Student: The target is a heme-binding protein from Microscilla, or possibly one domain of it.

Target sequence: MDKKPTNQIVEQILTNIAQLLPQYLQNEANNAVAEGNVGICLISEEGQTYGKMYGSDQVKQRFFYQLAWQKASQVWITKENTGVFEQKVFNGEINERKFGIKRHDFVGWEGGQTIWVNNQALAVGFSGLRAQDDLDIVRKAVKILKD

Starting minibinder: SEEEERRAAIVQAAYKILEDRTRKFKAAGPGKKEALEFHQWTQRAYRNAETYERTGDQEALAELLRLLQ

Computed backbone of the complex, before any changes:
């Protein structure tokens, strides 16, 4: 598999997200709050940050991007999916303060995950769909890239 | 100090309440709007708890207790 620059990989993922969104938006549960307005943030191992907002309502786009960034940045620090991190904190398996994360700053909802492309990790946060779909759309976008 | 230890104990009790409510809320299978509102509520409670622990701010404690009712 050829090594591509990270920015080129990200641009393809962002394009794939745009192509996938209509399928997810056919589900009324995905439209009830966000109305097609979603955000994604990706952070490379070196800390390079990428992002995009989709939709037609800039106020909602800004809101969901803020959540996407929180999810991505938390994954980048903790190396844990956001839902798993909360479970571990509540179970006493992890002390979030050791990561410099305060309770009012952490996100325990699904939508933050690590993806692997060309042996590189990207910490990714997505928001604006149902929690399961926030994870699934990113995974499918990456799968298309690998095809 | 004794005061710092007392505030930390109060904050830890609040954390336990918030964690339990989070578990129960997620187990109920909430919709997206309800989940966003709950998230914002917990963030507000945690912020007040952390302010109170750090500074002893009595208004932060009062708001925390109100949110936990």
């Amino acid at each position: 598999m050829d090594k591509k620059p990270t920015n080129q990989i990200v641009e393809q993922i962002l394009t794939n997200i745009a192509q996938l969104l209509p399928q997810y938006l056919q589900n009324e549960a995905n439209n009830a709050v966000a109305e097609g307005n979603v955000g994604i943030c990706l952070i490379s191992e070196e800390g390079q940050t990428y992002g995009k907002m989709y939709g037609s309502d800039q106020v909602k786009q800004r809101f969901f991007y803020q959540l996407a960034w929180q999810k991505a940045s938390q994954v980048w620090i903790t190396k844990e999916n956001t839902g798993v991190f909360e479970q571990k904190v509540f179970n006493g398996e992890i002390n979030e303060r050791k990561f410099g994360i305060k309770r009012h700053d952490f996100v325990g909802w699904e939508g933050g995950q690590t993806i692997w492309v060309n042996n590189q990790a990207l910490a990714v946060g997505f928001s604006g769909l149902r929690a399961q779909d926030d994870l699934d759309i990113v995974r499918k976008a990456v799968k298309i890239l690998k095809d | 100090s004794e005061e710092e230890e007392r505030r930390a104990a109060i904050v830890q009790a609040a954390y336990k309440i918030l964690e339990d409510r989070t578990r129960k809320f997620k187990a109920a299978g909430p919709g997206k709007k309800e989940a966003l509102e709950f998230h914002q509520w917990t963030q507000r409670a945690y912020r007040n708890a952390e302010t109170y622990e750090r500074t002893g701010d009595q208004e932060a404690l009062a708001e925390l207790l109100r949110l936990l009712q």

Where is the site?

Tutor: It spans the target's helical residues Phe63, Phe64, Glu86, Phe90 and Arg97, and loop residues including Val33, Arg103, His104 and Trp109. Two binder helices lie against it. All structures and outcomes here are computed, not measured.

Student: What do the binder mutations Glu19Leu and Gln43Ser do?

Tutor: Predicted binding is far weaker, with no reliable pose. Glu19, in helix 1, forms a salt bridge with target Arg103, and Gln43, in helix 2, hydrogen-bonds to the target's Phe106 backbone. Leucine lacks the charge and serine probably the reach.

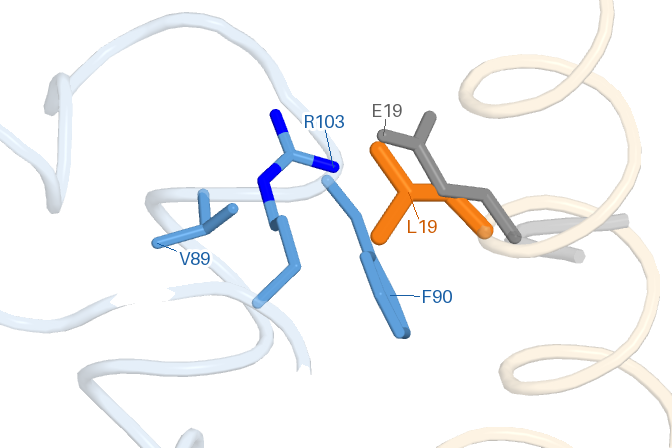
Glu19Leu near target Phe90 and Arg103, with old side chains gray, new ones orange and target residues blue. The close-ups each come from a single predicted structure, whose polar contacts are dashed; some don't hold up in repeat predictions, and the text doesn't count them.

Student: What about Arg47Leu and Glu50Asp?

Tutor: The predicted effect is positive, making this candidate the current lead. In helix 2, Leu47 packs against target His104 as arginine did, perhaps helped by shedding a positive charge near a basic loop. The shorter Asp50 keeps the hydrogen bond to His104 but drops one to the target's Arg103 backbone. Binder Tyr15 gains one to target Arg97.

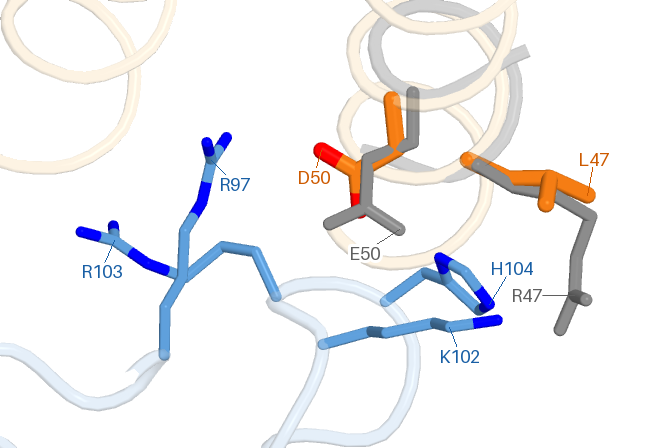
Arg47Leu and Glu50Asp beside target Arg103 and His104.

Student: And Arg23Ser, Lys32Ala and Asp50Gly?

Tutor: They are predicted to destabilize the complex greatly. Each removes a hydrogen bond to the target: position 23 with the Phe90 backbone, 32 with the Leu129 backbone, and 50 with His104. Glycine may also loosen helix 2.

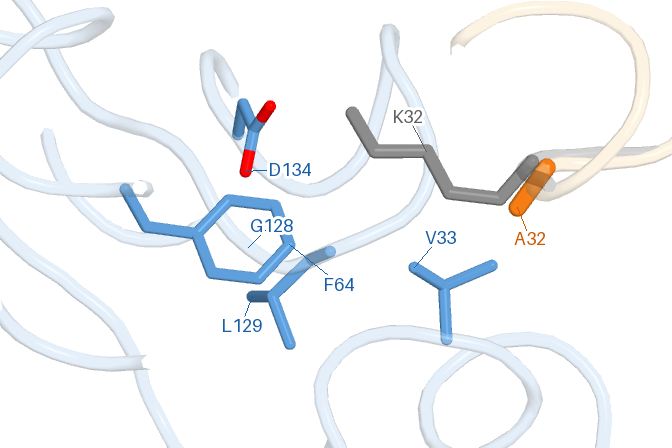
Lys32Ala near target Val33 and Leu129.

Student: How do Tyr15Val and Glu53Leu fare?

Tutor: This candidate is inferior by the score. In helix 1, valine only grazes target Arg103, where tyrosine's ring rested. Both mutations give up polar links to target Arg97, a hydrogen bond and a salt bridge.

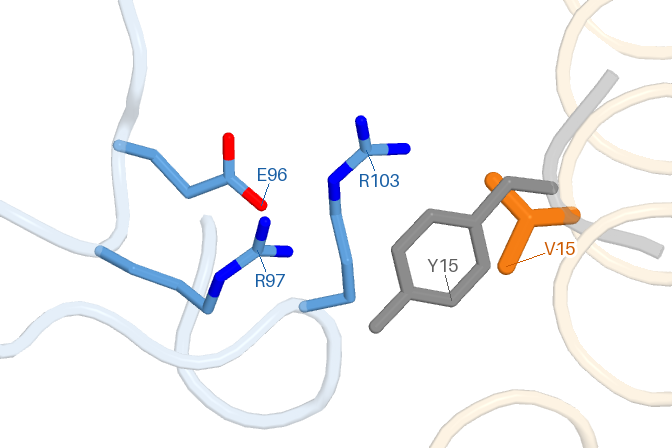
Tyr15Val near target Arg97 and Arg103.

Student: What happens with Tyr46Asn and Asp50Leu?

Tutor: The predicted effect is strongly negative, and the binder's placement becomes uncertain. Tyr46, in helix 2, hydrogen-bonds to target Arg103 and lies against both it and His104. Asparagine lacks that broad ring, and leucine cannot replace Asp50's hydrogen bond.

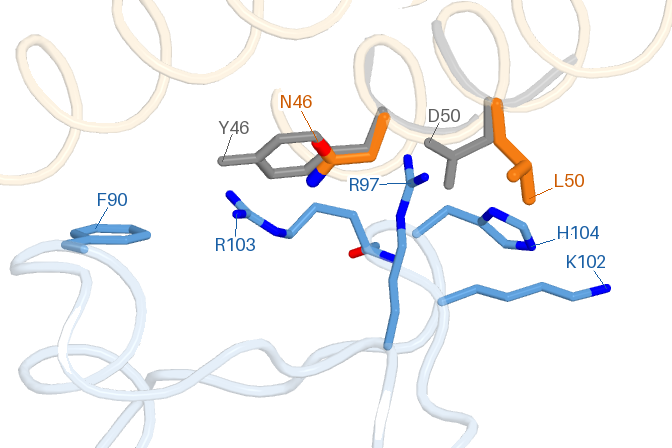
Tyr46Asn and Asp50Leu laid onto the earlier pose, near target Arg103 and His104.

Student: And Thr22Asn with Tyr46Glu?

Tutor: They are predicted to weaken binding sharply, leaving no dependable pose. Thr22, in helix 1, sits against target Phe90, which may suit the more polar asparagine poorly. Glutamate could pair with target Arg103, but offers no aromatic face.

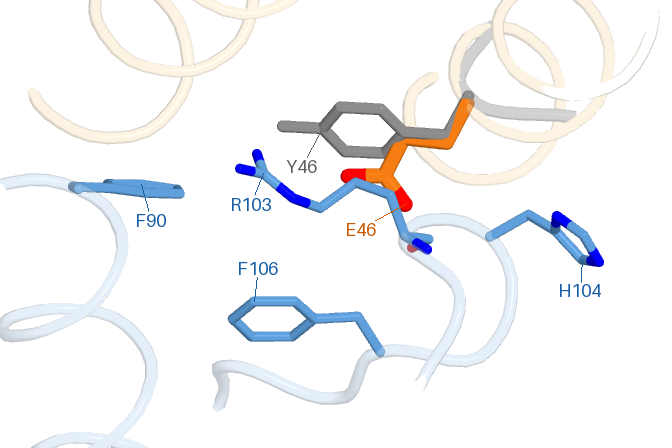
Tyr46Glu laid onto the earlier pose, near target Arg103 and His104.

Student: What do Glu19Arg and Leu36Glu do?

Tutor: Predicted binding is much weaker, and no convincing arrangement emerges. Either mutation could clash: arginine would face its own charge in target Arg103, while glutamate would bring charge where Leu36, in helix 2, meets the target's nonpolar Val33, Phe63 and Phe64.

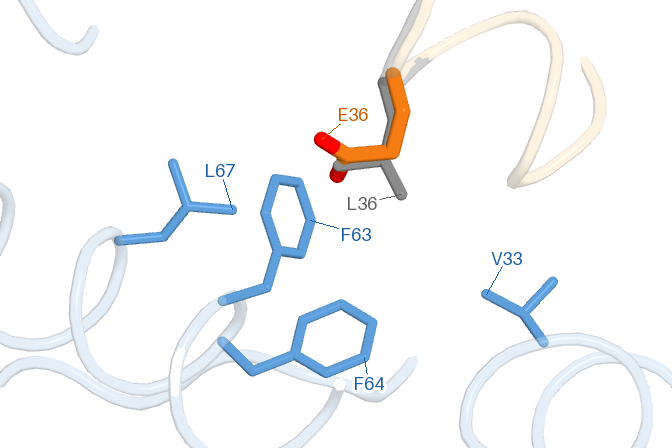
Leu36Glu laid onto the earlier pose, near target Val33, Phe63 and Phe64.

Student: How about Lys26Gln and Glu53Pro?

Tutor: This pair is far inferior by the score, without a trustworthy pose. Lys26, in helix 1, pairs with target Glu86, hydrogen-bonds to its Gly108 backbone and lies along its Trp109. Glutamine lacks the charge, while proline removes the salt bridge to target Arg97 and may distort helix 2.

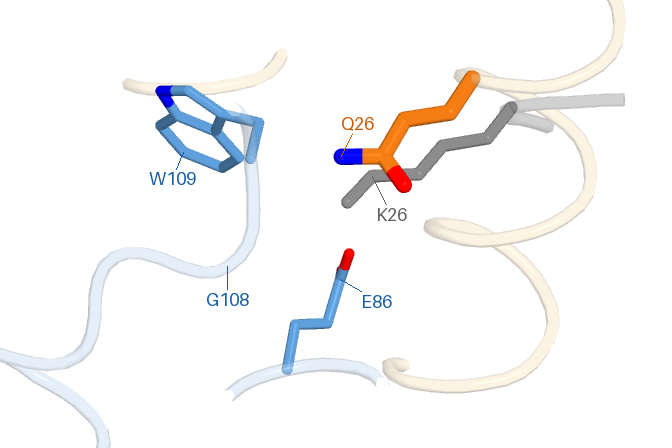
Lys26Gln near target Glu86, Gly108 and Trp109.

Student: And Lys32Pro with Gln40Leu?

Tutor: These are predicted to stabilize the complex, so both enter the current lead. Position 32 trades target Val33 and Leu129 for packing against Ala29 and Arg130. It begins helix 2, where proline often fits well. Gln40 only brushed target Phe63, and Leu40 has no consistent contact here.

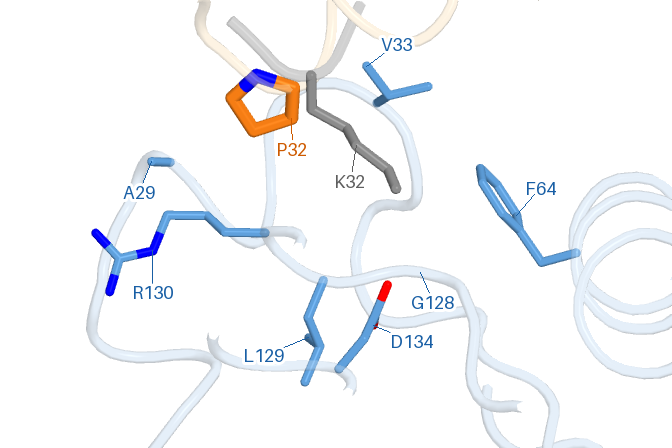
Lys32Pro near target Ala29, Val33, Leu129 and Arg130.

Student: What comes of Phe25Val and Gln43Arg?

Tutor: The predicted effect is about neutral. In helix 1, valine only skims target Trp109, where phenylalanine packed, and Arg43 loses glutamine's bond to the target's Phe106 backbone. Binder His39 gains contact with target Val107, but Tyr15 and Asp50 lose hydrogen bonds.

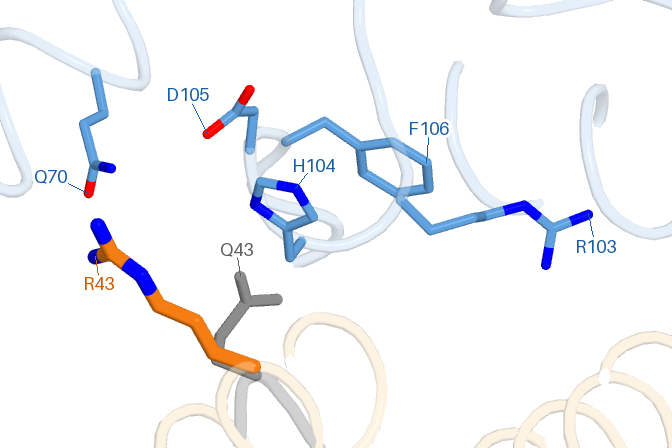
Gln43Arg near target Gln70, His104 and Phe106.

Student: And Phe38His with Arg44Ser?

Tutor: Predicted binding is essentially unchanged. Both sit in helix 2 and contribute little contact: Phe38 grazes target Trp109, while His38 and both residues at 44 have no steady partner.

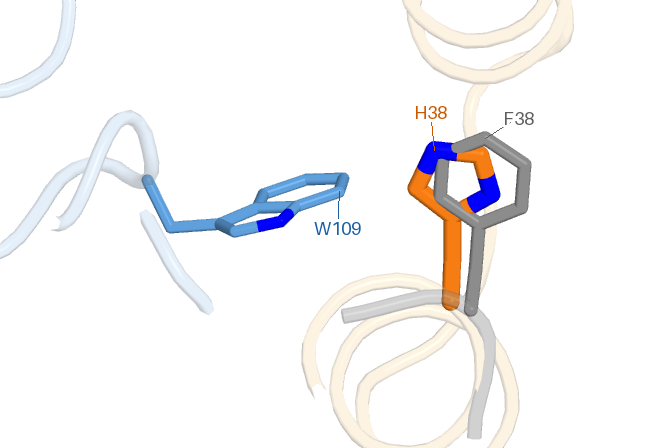
Phe38His near target Trp109.

Student: What about Tyr46His and Leu47Glu?

Tutor: The pair is predicted to destabilize the complex severely, and the pose is unresolved. Histidine's smaller ring may not span target Arg103 and His104 as tyrosine does, and glutamate replaces a nonpolar contact with His104.

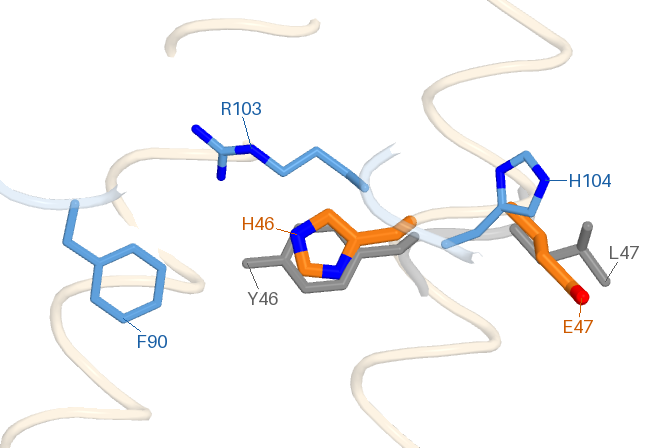
Tyr46His and Leu47Glu near target Arg103 and His104.

Student: Suppose Phe25Val, Phe38His and Arg44Ser come together?

Tutor: This candidate is superior by the score and becomes the current lead. Val25 and His38 now both pack on target Trp109, while Ser44 still has no regular partner. Each appeared earlier in a neutral candidate, so perhaps the two smaller side chains accommodate the tryptophan better together.

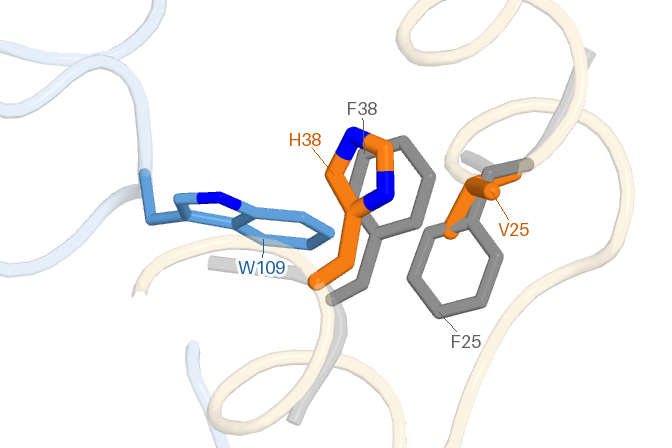
Phe25Val and Phe38His beside target Trp109.

Student: How do Thr22Glu and Tyr46Phe fare?

Tutor: The predicted effect is heavily negative. Glu22 still touches target Phe90 but approaches the like-charged target Glu86. Phe46 keeps the ring contacts yet, lacking a hydroxyl, loses the hydrogen bond to target Arg103. Binder Asp50's bond to target His104 also goes.

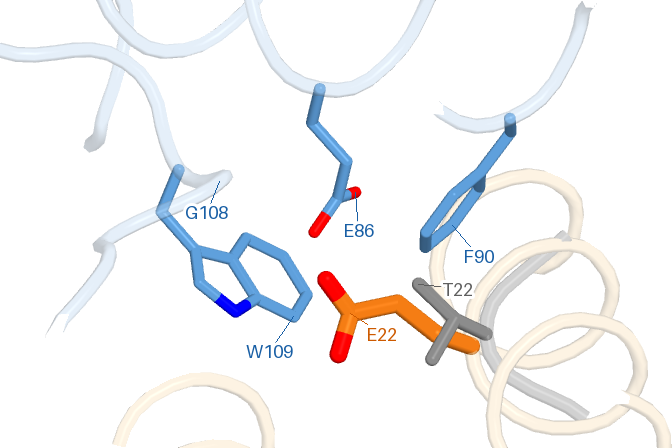
Thr22Glu near target Glu86 and Phe90.

Student: And Glu2Arg, Gln43Arg and Arg54Thr?

Tutor: They are about level with the current lead by the score. Positions 2 and 54 make no lasting target contact before or after. Arg43 touches the target only lightly, at Gln66, Gln70 and His104, much as glutamine brushed His104 and Phe106.

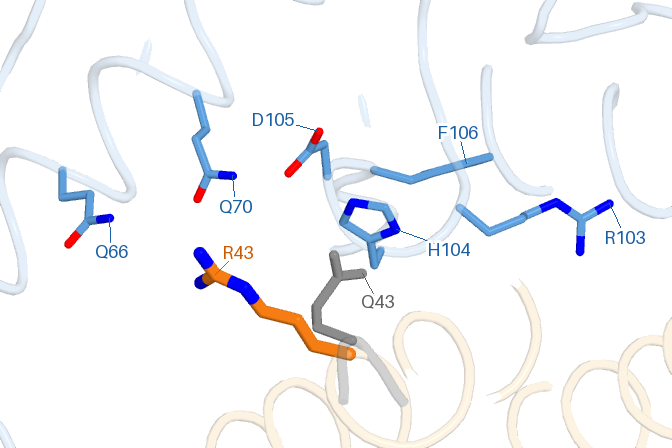
Gln43Arg near target Gln66, Gln70 and His104.

Student: What about just Glu2Arg and Gln43Arg?

Tutor: Predicted binding stays much the same. Arg43 now forms a salt bridge with target Glu86 and hydrogen-bonds to the target's backbone at Arg103 and Phe106. Binder Asp50 loses its bond to target His104, which may offset those gains.

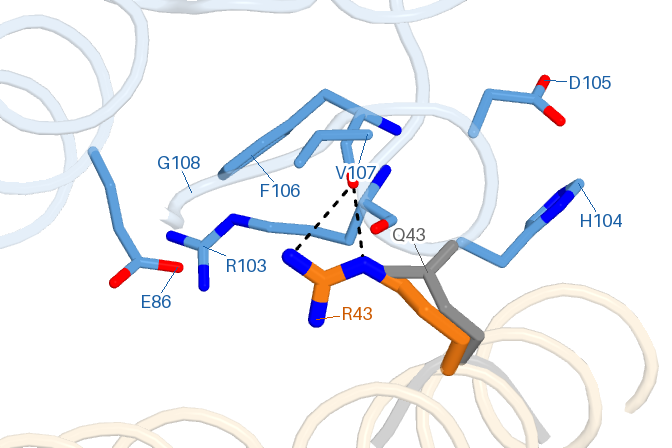
Gln43Arg near target Glu86, Arg103 and Phe106.

Student: And Glu2Arg with Arg54Thr?

Tutor: The predicted effect is negligible. Neither position engages the target, which probably explains why changing their charges matters little.

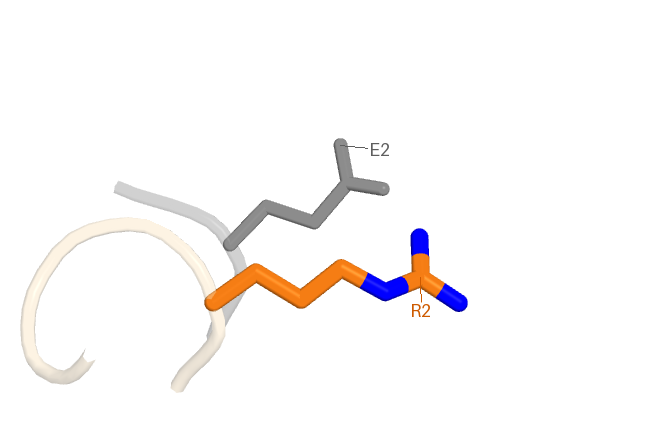
Glu2Arg, with no target residue close enough to draw.

Student: What do Leu36Trp and Asp50Glu do?

Tutor: They are predicted to weaken binding greatly. Trp36 adds target Leu67 to its Phe63 contact, and Glu50 regains the bond to the target's Arg103 backbone, so their own contacts don't explain it. The bulk may shift the binder, since its Arg23 loses the bond to the target's Phe90 backbone.

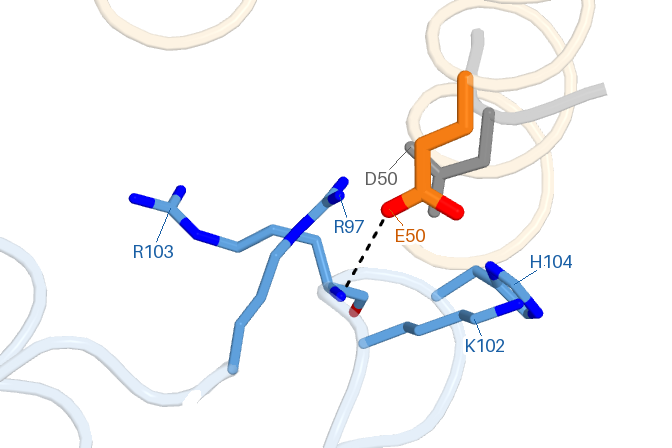
Asp50Glu near target Arg103 and His104.

Student: And Pro32Ile with His38Val?

Tutor: Predicted binding is weaker. Ile32 leaves target Ala29 and Arg130 for Val33, Gly128 and Leu129, while Val38 still meets target Trp109. Losing proline's rigidity or histidine's ring may be the cost.

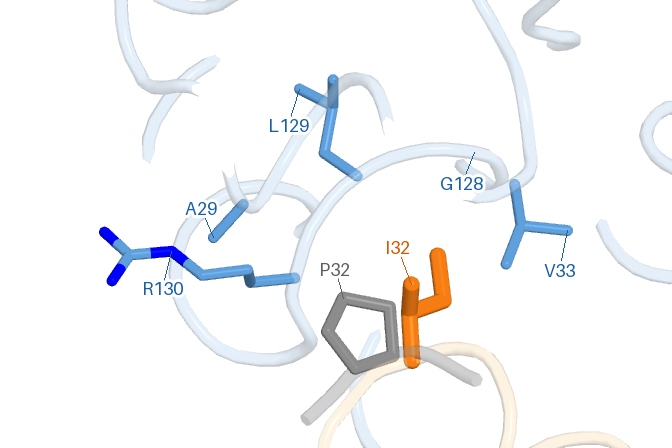
Pro32Ile near target Ala29, Val33, Leu129 and Arg130.

Student: Which design comes out best?

Tutor: The one carrying Phe25Val, Lys32Pro, Phe38His, Gln40Leu, Arg44Ser, Arg47Leu and Glu50Asp. It is far superior to the start by the score, with a confidently predicted interface in which Leu40 packs on target Phe63.

Its sequence: SEEEERRAAIVQAAYKILEDRTRKVKAAGPGPKEALEHHLWTQSAYLNADTYERTGDQEALAELLRLLQ

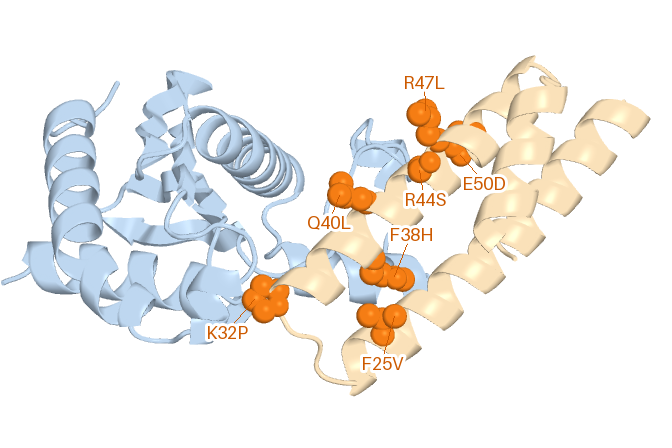
The final complex, with the target pale blue, the binder pale orange and changed side chains as orange spheres.

Student: So what does this target want from a binder?

Tutor: Mutations came in groups, so individual roles are inferred. At the target's Arg103 and His104, the predictions favor tyrosines at binder positions 15 and 46, acidic Glu19, nonpolar Leu47 and short, acidic Asp50. Near target Phe90 and Glu86, they favor small Thr22, hydrogen-bonding Arg23 and positive Lys26. Val25 and His38 together suit target Trp109, leucines at 36 and 40 suit target Phe63, and proline suits the start of helix 2. Positions 2, 43, 44 and 54 tolerate the changes seen in neutral candidates.

The predictions argue against replacing Tyr46, removing the charges at 19 and 26, placing like charges near target Arg103 or Glu86, and putting charge or great bulk at 36.